A phenylalanine on a β-strand, its backbone free to pair with another strand and its ring open to packing, marks this site on the C-CAP/cofactor C-like domain of tubulin-folding cofactor C from Arabidopsis thaliana. The binder is an 87-residue miniprotein. Every structure and every effect on binding described here is computed, not measured.

Target sequence: PPKLVPVRDSPGLRNKHGETLVKSFEGSSIGEFTLSDLDSCQVKLTGTVNALFLHRLKKCSVYTGPVIGSILIDDVEDCVLVLASHQIRIHCARKSDFYLRVRSRPIIEDSNGVRFAPYCLDYKGIDEDLKTAGLEEETNNWANVDDFRW

Starting binder: MTIIEQIAALLRQFEGAEDFVRELTPKELNKLLRFLKRNGKDGEEPIGIVEQVKKSDGSTKMEFIPFKNIEQFKERFKTMLEINAGQ

Computed backbone of the complex, before any changes:
Amino acid sequence: PPKLVPVRDSPGLRNKHGETLVKSFEGSSIGEFTLSDLDSCQVKLTGTVNALFLHRLKKCSVYTGPVIGSILIDDVEDCVLVLASHQIRIHCARKSDFYLRVRSRPIIEDSNGVRFAPYCLDYKGIDEDLKTAGLEEETNNWANVDDFRW
Amino acid sequence: MTIIEQIAALLRQFEGAEDFVRELTPKELNKLLRFLKRNGKDGEEPIGIVEQVKKSDGSTKMEFIPFKNIEQFKERFKTMLEINAGQ
């Protein structure tokens, strides 16, 4: 089963409603970034970071450039998540669509009403970012989801 | 093969696909071809997405669900275009 990293006082976007939020990691050495307690927000993240945590998101759209290590997702509902990373672990997702590019099999637990499709983000510089993150080769892992169920 | 020929091969199962393709600009055709290759198994038919479906015993599984018709395909392609329109 996936391990949930405790929420820390790390850089992030928290407690927002109805906003469009943009963050560029270019030129920074941020090791991790957190999105938490967002409702009806559109979030655009560019550049790279080592880990991304998504906690308690509702009616949000999240578009990310590649995350070098892992993306951990807990408690998302009615969201569109366009994500690229080496590992993606999903816990308690409902009524949400995932557009994934991922080096390993994504893991999902305690979820329902979810759908998976290939990562489709196409911004200027995306190919360079994917190469830098070690994600330049497409795989079928977006479809190879490991559903941890009874 | 030309872009049009590749698209036709990937959409041959759908009635009405030819008319849809004729409405697209060259830029849209390139995006369509990329979309089709990503949503197919190893770049081939069938194209679709993975959905979590409920089994008769109440448990769930992940199942590859081919698109049923050209209309469903167009809706998913439009969604992809909308995701990228804000980039």

The binder's first strand pairs with target Phe116 and Val114, its fourth helix rests against target Tyr99 and Cys120, and its third helix reaches target Pro118. Each trial mutates the parent sequence, meaning the best binder so far.

Tyrosine in place of Ile83, with tryptophan in place of Gly86, leaves predicted affinity about the same. On the fourth helix, Tyr83 keeps target Tyr63 but trades Val82, Tyr99 and Cys120 for Leu121. In the tail, Trp86 adds packing against target Thr20, Gln42 and Lys44, so gains and losses may cancel.

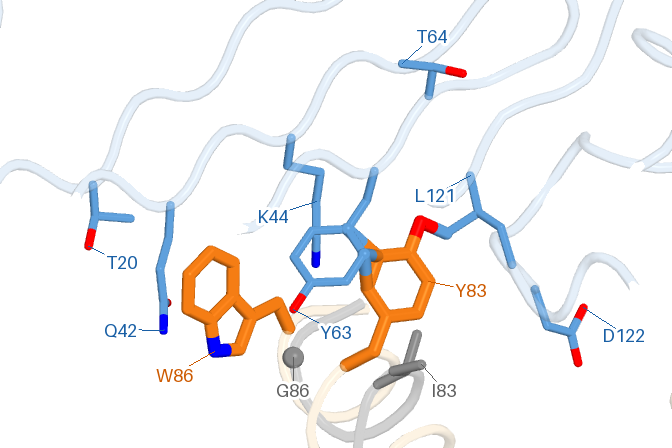
Tyrosine in place of Ile83 and tryptophan in place of Gly86 near target Lys44, Tyr63 and Leu121, with old side chains gray, new ones orange and target residues blue. These views use one predicted model apiece and draw its polar contacts as dashes; the description keeps to bonds found in a majority of the models.

Asparagine in place of Arg38 and aspartate in place of Ser59 give a comparable predicted binder. Position 38, on the third helix, exchanges a salt bridge to target Glu138 for hydrogen bonds to Arg101 and the Tyr119 backbone. A new bridge from second-strand Asp59 to target Arg149 perhaps compensates.

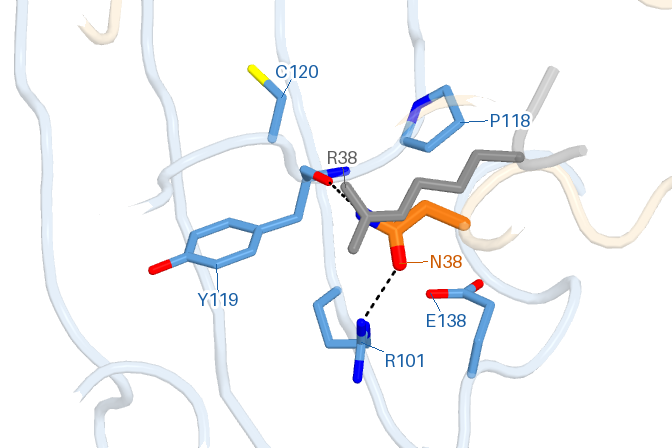
Asparagine in place of Arg38, near target Arg101, Tyr119 and Glu138.

With tyrosine in place of Gly48, methionine in place of Ile49, leucine in place of Val50 and valine in place of Met62, predicted affinity is far lower. Leu50 preserves the backbone pairing with target Phe116, while the shorter Val62 loses target Ile108. Added bulk along the first strand may fit badly, but no single mutation can be blamed.

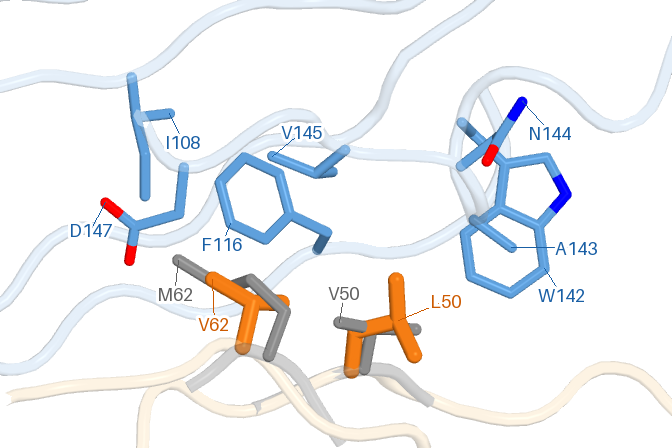
Leucine in place of Val50 and valine in place of Met62, near target Ile108, Phe116 and Ala143.

Proline in place of Ile83 and asparagine in place of Gly86 make a better predicted binder, which becomes the parent sequence. Pro83 gives up the isoleucine's hydrophobic contacts, and Asn86 only grazes target Lys44 and Leu121, so the local contacts do not explain the gain. Elsewhere, binder Phe35 settles against target Pro118 and Cys120, which may contribute.

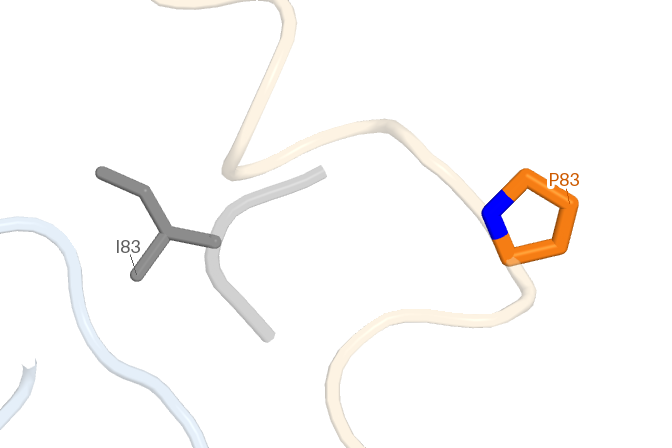
Proline in place of Ile83, with the old binder laid onto the new pose.

Predicted affinity is far lower with glutamate in place of Thr60 and tyrosine in place of Phe77. Thr60 had hydrogen-bonded to target Asp147, and Phe77, on the fourth helix, had lain against target Tyr99, Ala117 and Pro118. The variant cannot be placed reliably on the target, so repulsion between acids and an awkwardly buried hydroxyl remain conjectures.

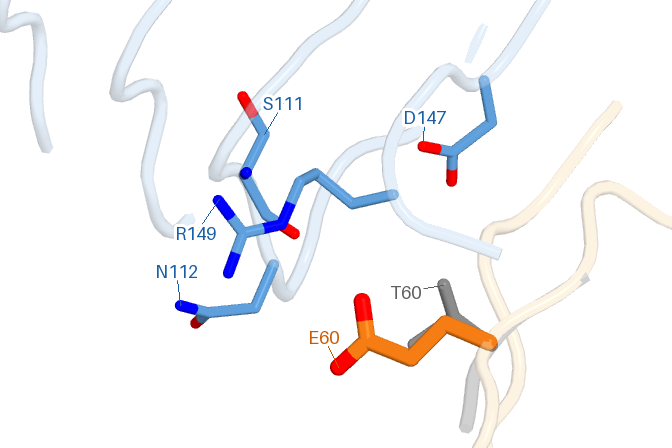
Glutamate in place of Thr60, near target Asp147 and Arg149.

Glutamine in place of Ile49, with tyrosine in place of Asn86, yields a much poorer predicted binder. Gln49 still meets target Arg115, and Tyr86 spreads over target Val22, Lys44, Thr46 and Tyr123, but the whole binder shifts. Since tryptophan was tolerated at 86 in another setting, bulk alone is an unlikely cause.

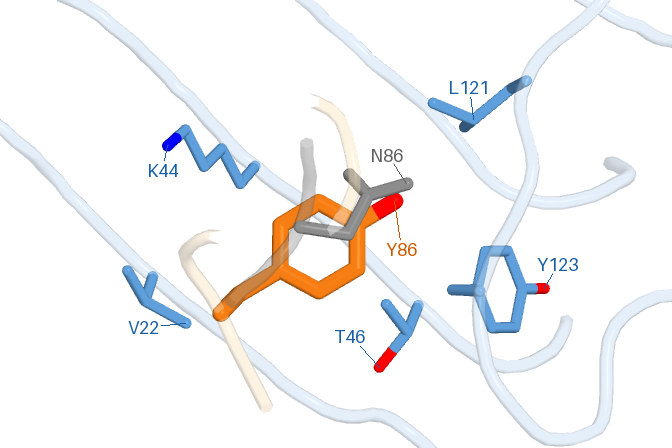
Tyrosine in place of Asn86 near target Val22, Lys44 and Tyr123, with the old binder laid onto the new pose.

The next trial puts lysine in place of Glu45, proline in place of Met62, isoleucine in place of Met80 and isoleucine in place of Pro83, and predicted affinity is higher. Ile83 again covers target Tyr63, Val82, Tyr99 and Cys120, a patch suited to a nonpolar side chain, while Ile80 keeps target Cys120. Pro62 retains target Val145 and Asp147 but loses Ile108 and Phe116, and loop residue Lys45 brushes target Asn140. All four mutations are carried forward and share the credit.

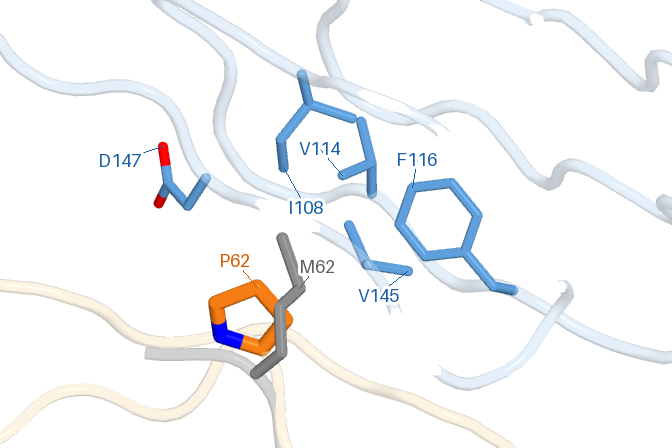
Proline in place of Met62, near target Phe116, Val145 and Asp147.

Proline in place of Glu15 and asparagine in place of Gln87 hardly alter predicted affinity. Loop position 15 has no lasting contact in either form. The terminal Asn87 leaves target Leu121 for Asp122 and Tyr123, while binder Lys31 loses its salt bridge to Asp122, possibly an even exchange.

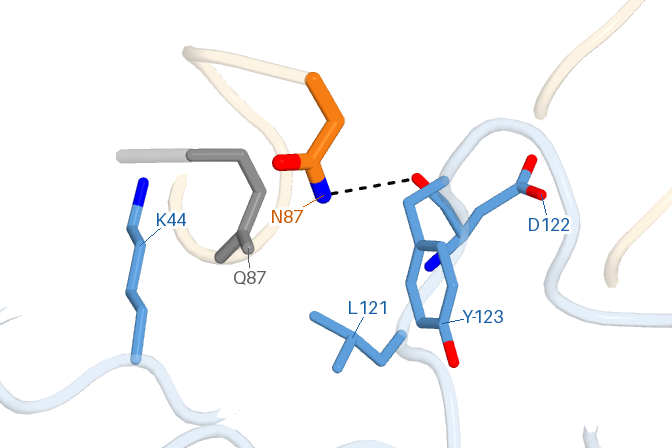
Asparagine in place of Gln87 near target Leu121, Asp122 and Tyr123, with the old binder laid onto the new pose.

A variant with methionine in place of both Ile80 and Ile83 is a far poorer predicted binder. Both positions touch the same target residues as before, although binder Phe35 loses target Pro118 and Cys120. Compact, branched isoleucine may seat the helix better than flexible methionine.

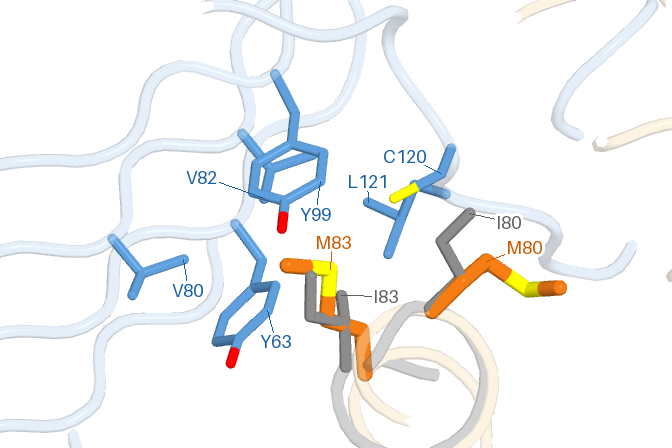
Methionine in place of Ile80 and Ile83, near target Tyr63, Val82, Tyr99 and Cys120.

With glutamate in place of Val50 and leucine in place of Gln52, predicted affinity is lower. Glu50 keeps the strand pairing but brings a charge against nonpolar target Phe116, Trp142 and Ala143. Leu52 cannot make glutamine's hydrogen bonds to the backbone of target Ser111, Gly113 and Val114. Either mismatch could account for the loss.

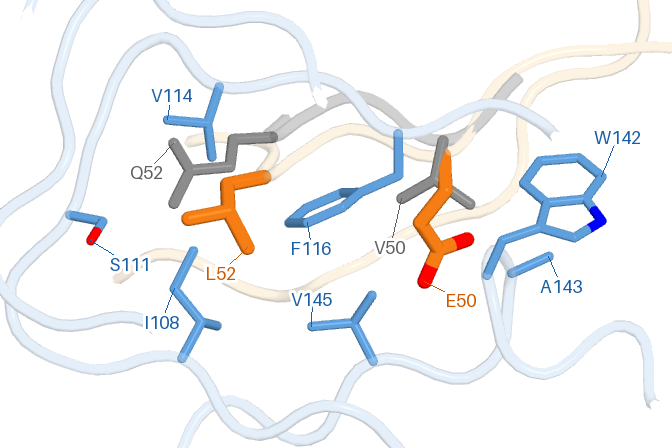
Glutamate in place of Val50 and leucine in place of Gln52, near target Ser111, Val114, Phe116 and Trp142.

Histidine in place of Gln52 and aspartate in place of Asn84 leave predicted affinity much lower. His52 bonds to target Gly113 and Val114 through its backbone and also reaches Asp147, but loses Ser111. On the fourth helix, Asp84 loses the bonds to the backbone of target Cys120 and Asp122, plausibly because a carboxylate cannot donate hydrogen bonds as an amide does.

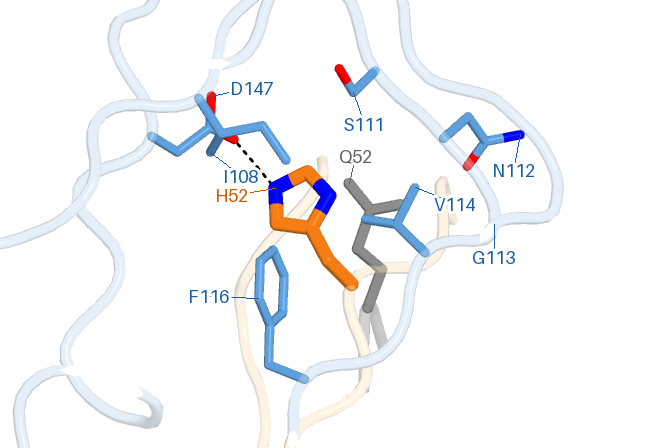
Histidine in place of Gln52, near target Gly113, Val114 and Asp147.

Tyrosine in place of Lys41, with asparagine in place of Gln87, gives a slightly better predicted binder and a new parent sequence. Tyr41, in a loop, skims target Pro118 and Trp142, where lysine made no stable contact. Asn87 hydrogen-bonds to target Lys44 and the Asp122 backbone. Its earlier pairing with Pro15 was neutral, so the small gain may depend on Tyr41 or on the combination.

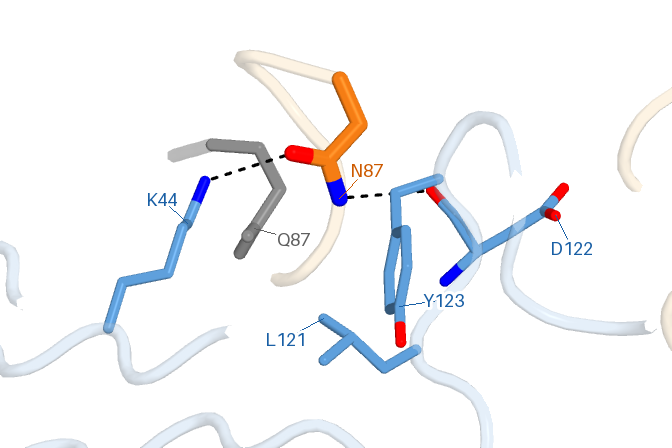
Asparagine in place of Gln87, near target Lys44, Asp122 and Tyr123.

Predicted affinity holds about level with arginine in place of Thr60 and aspartate in place of Arg76. Arg60 reaches target Ser111 and Asn112. On the fourth helix, Asp76 gives up a hydrogen bond to target Tyr99 but removes a positive charge near Arg115, changes that may offset each other.

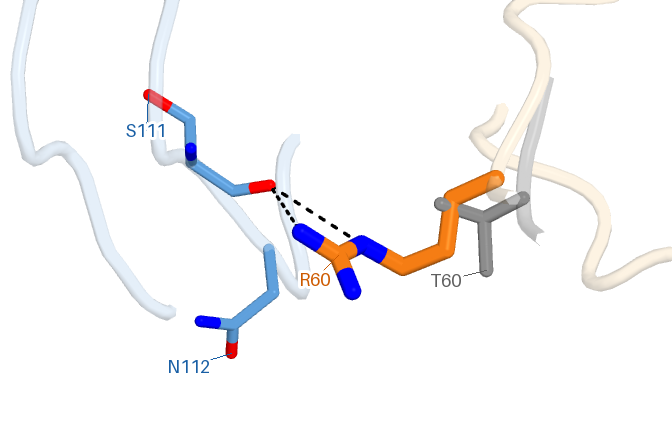
Arginine in place of Thr60, near target Ser111 and Asn112.

Leucine in place of Phe35, tyrosine in place of Gly48, phenylalanine in place of Arg76 and histidine in place of Asn84 produce a far poorer predicted binder. Leu35 loses target Pro118, Phe76 lies against target Tyr99 and Ala117, and His84 keeps asparagine's hydrogen bonds. Tyr48 reaches target Asn140, Trp142 and Ala143, while binder Val50 loses its packing with Phe116. Both variants bearing Tyr48 fare badly, which suggests, without proving, that it disturbs the strand.

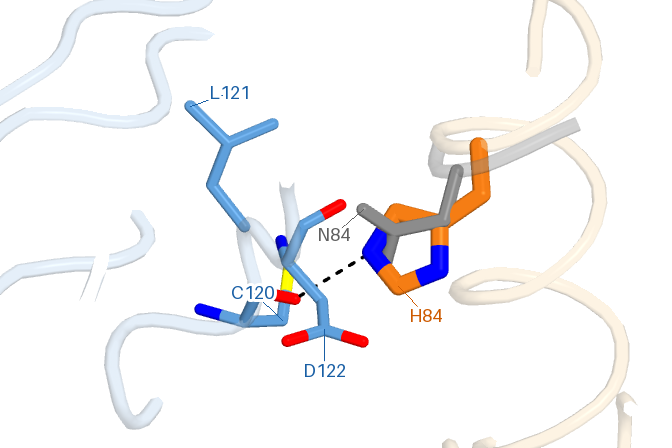
Histidine in place of Asn84, near target Cys120, Leu121 and Asp122.

Phenylalanine in place of Arg76 and glycine in place of Asn86 leave predicted affinity essentially unchanged. Phe76 replaces a hydrogen bond with broader packing across target Tyr99, Ala117 and Pro118, and Gly86 gives up a faint contact with target Lys44. Phe76 alone therefore seems unlikely to explain the preceding loss.

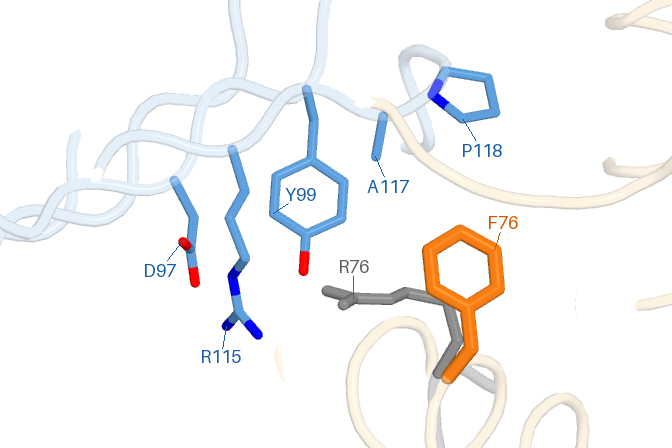
Phenylalanine in place of Arg76, near target Tyr99, Ala117 and Pro118.

The best design overall comes from the twelfth trial and is a far better predicted binder than the start, with a confidently modelled interface. It differs from the start by Tyr41, Lys45, Pro62, Ile80, Asn86 and Asn87.

Final binder: MTIIEQIAALLRQFEGAEDFVRELTPKELNKLLRFLKRNGYDGEKPIGIVEQVKKSDGSTKPEFIPFKNIEQFKERFKTILEINANN

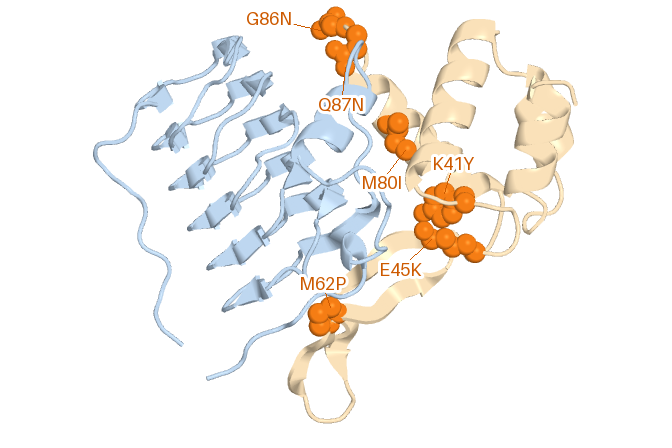
The final complex, with the target pale blue, the binder pale orange and side chains that differ from the start as orange spheres.

The predictions favor a binder strand paired with target Phe116, carrying a compact nonpolar residue at 50, glutamine at 52 to bond with the target backbone, and probably glycine at 48. On the helices, they favor Phe35, Ile80 and Ile83 over the hydrophobic surface around target Cys120, and a hydrogen-bond donor such as asparagine at 84. In the final model, binder Arg34 and Arg38 complement the acidic target patch of Asp122 and Asp127, while binder position 76 appears to accept varied chemistry.

Because the mutations come in groups, the warnings are provisional. The predictions disfavor extra bulk along the first strand, acids at 50 or 84 alongside the loss of Gln52, methionines at both 80 and 83, Glu60 with Tyr77, and Gln49 with Tyr86.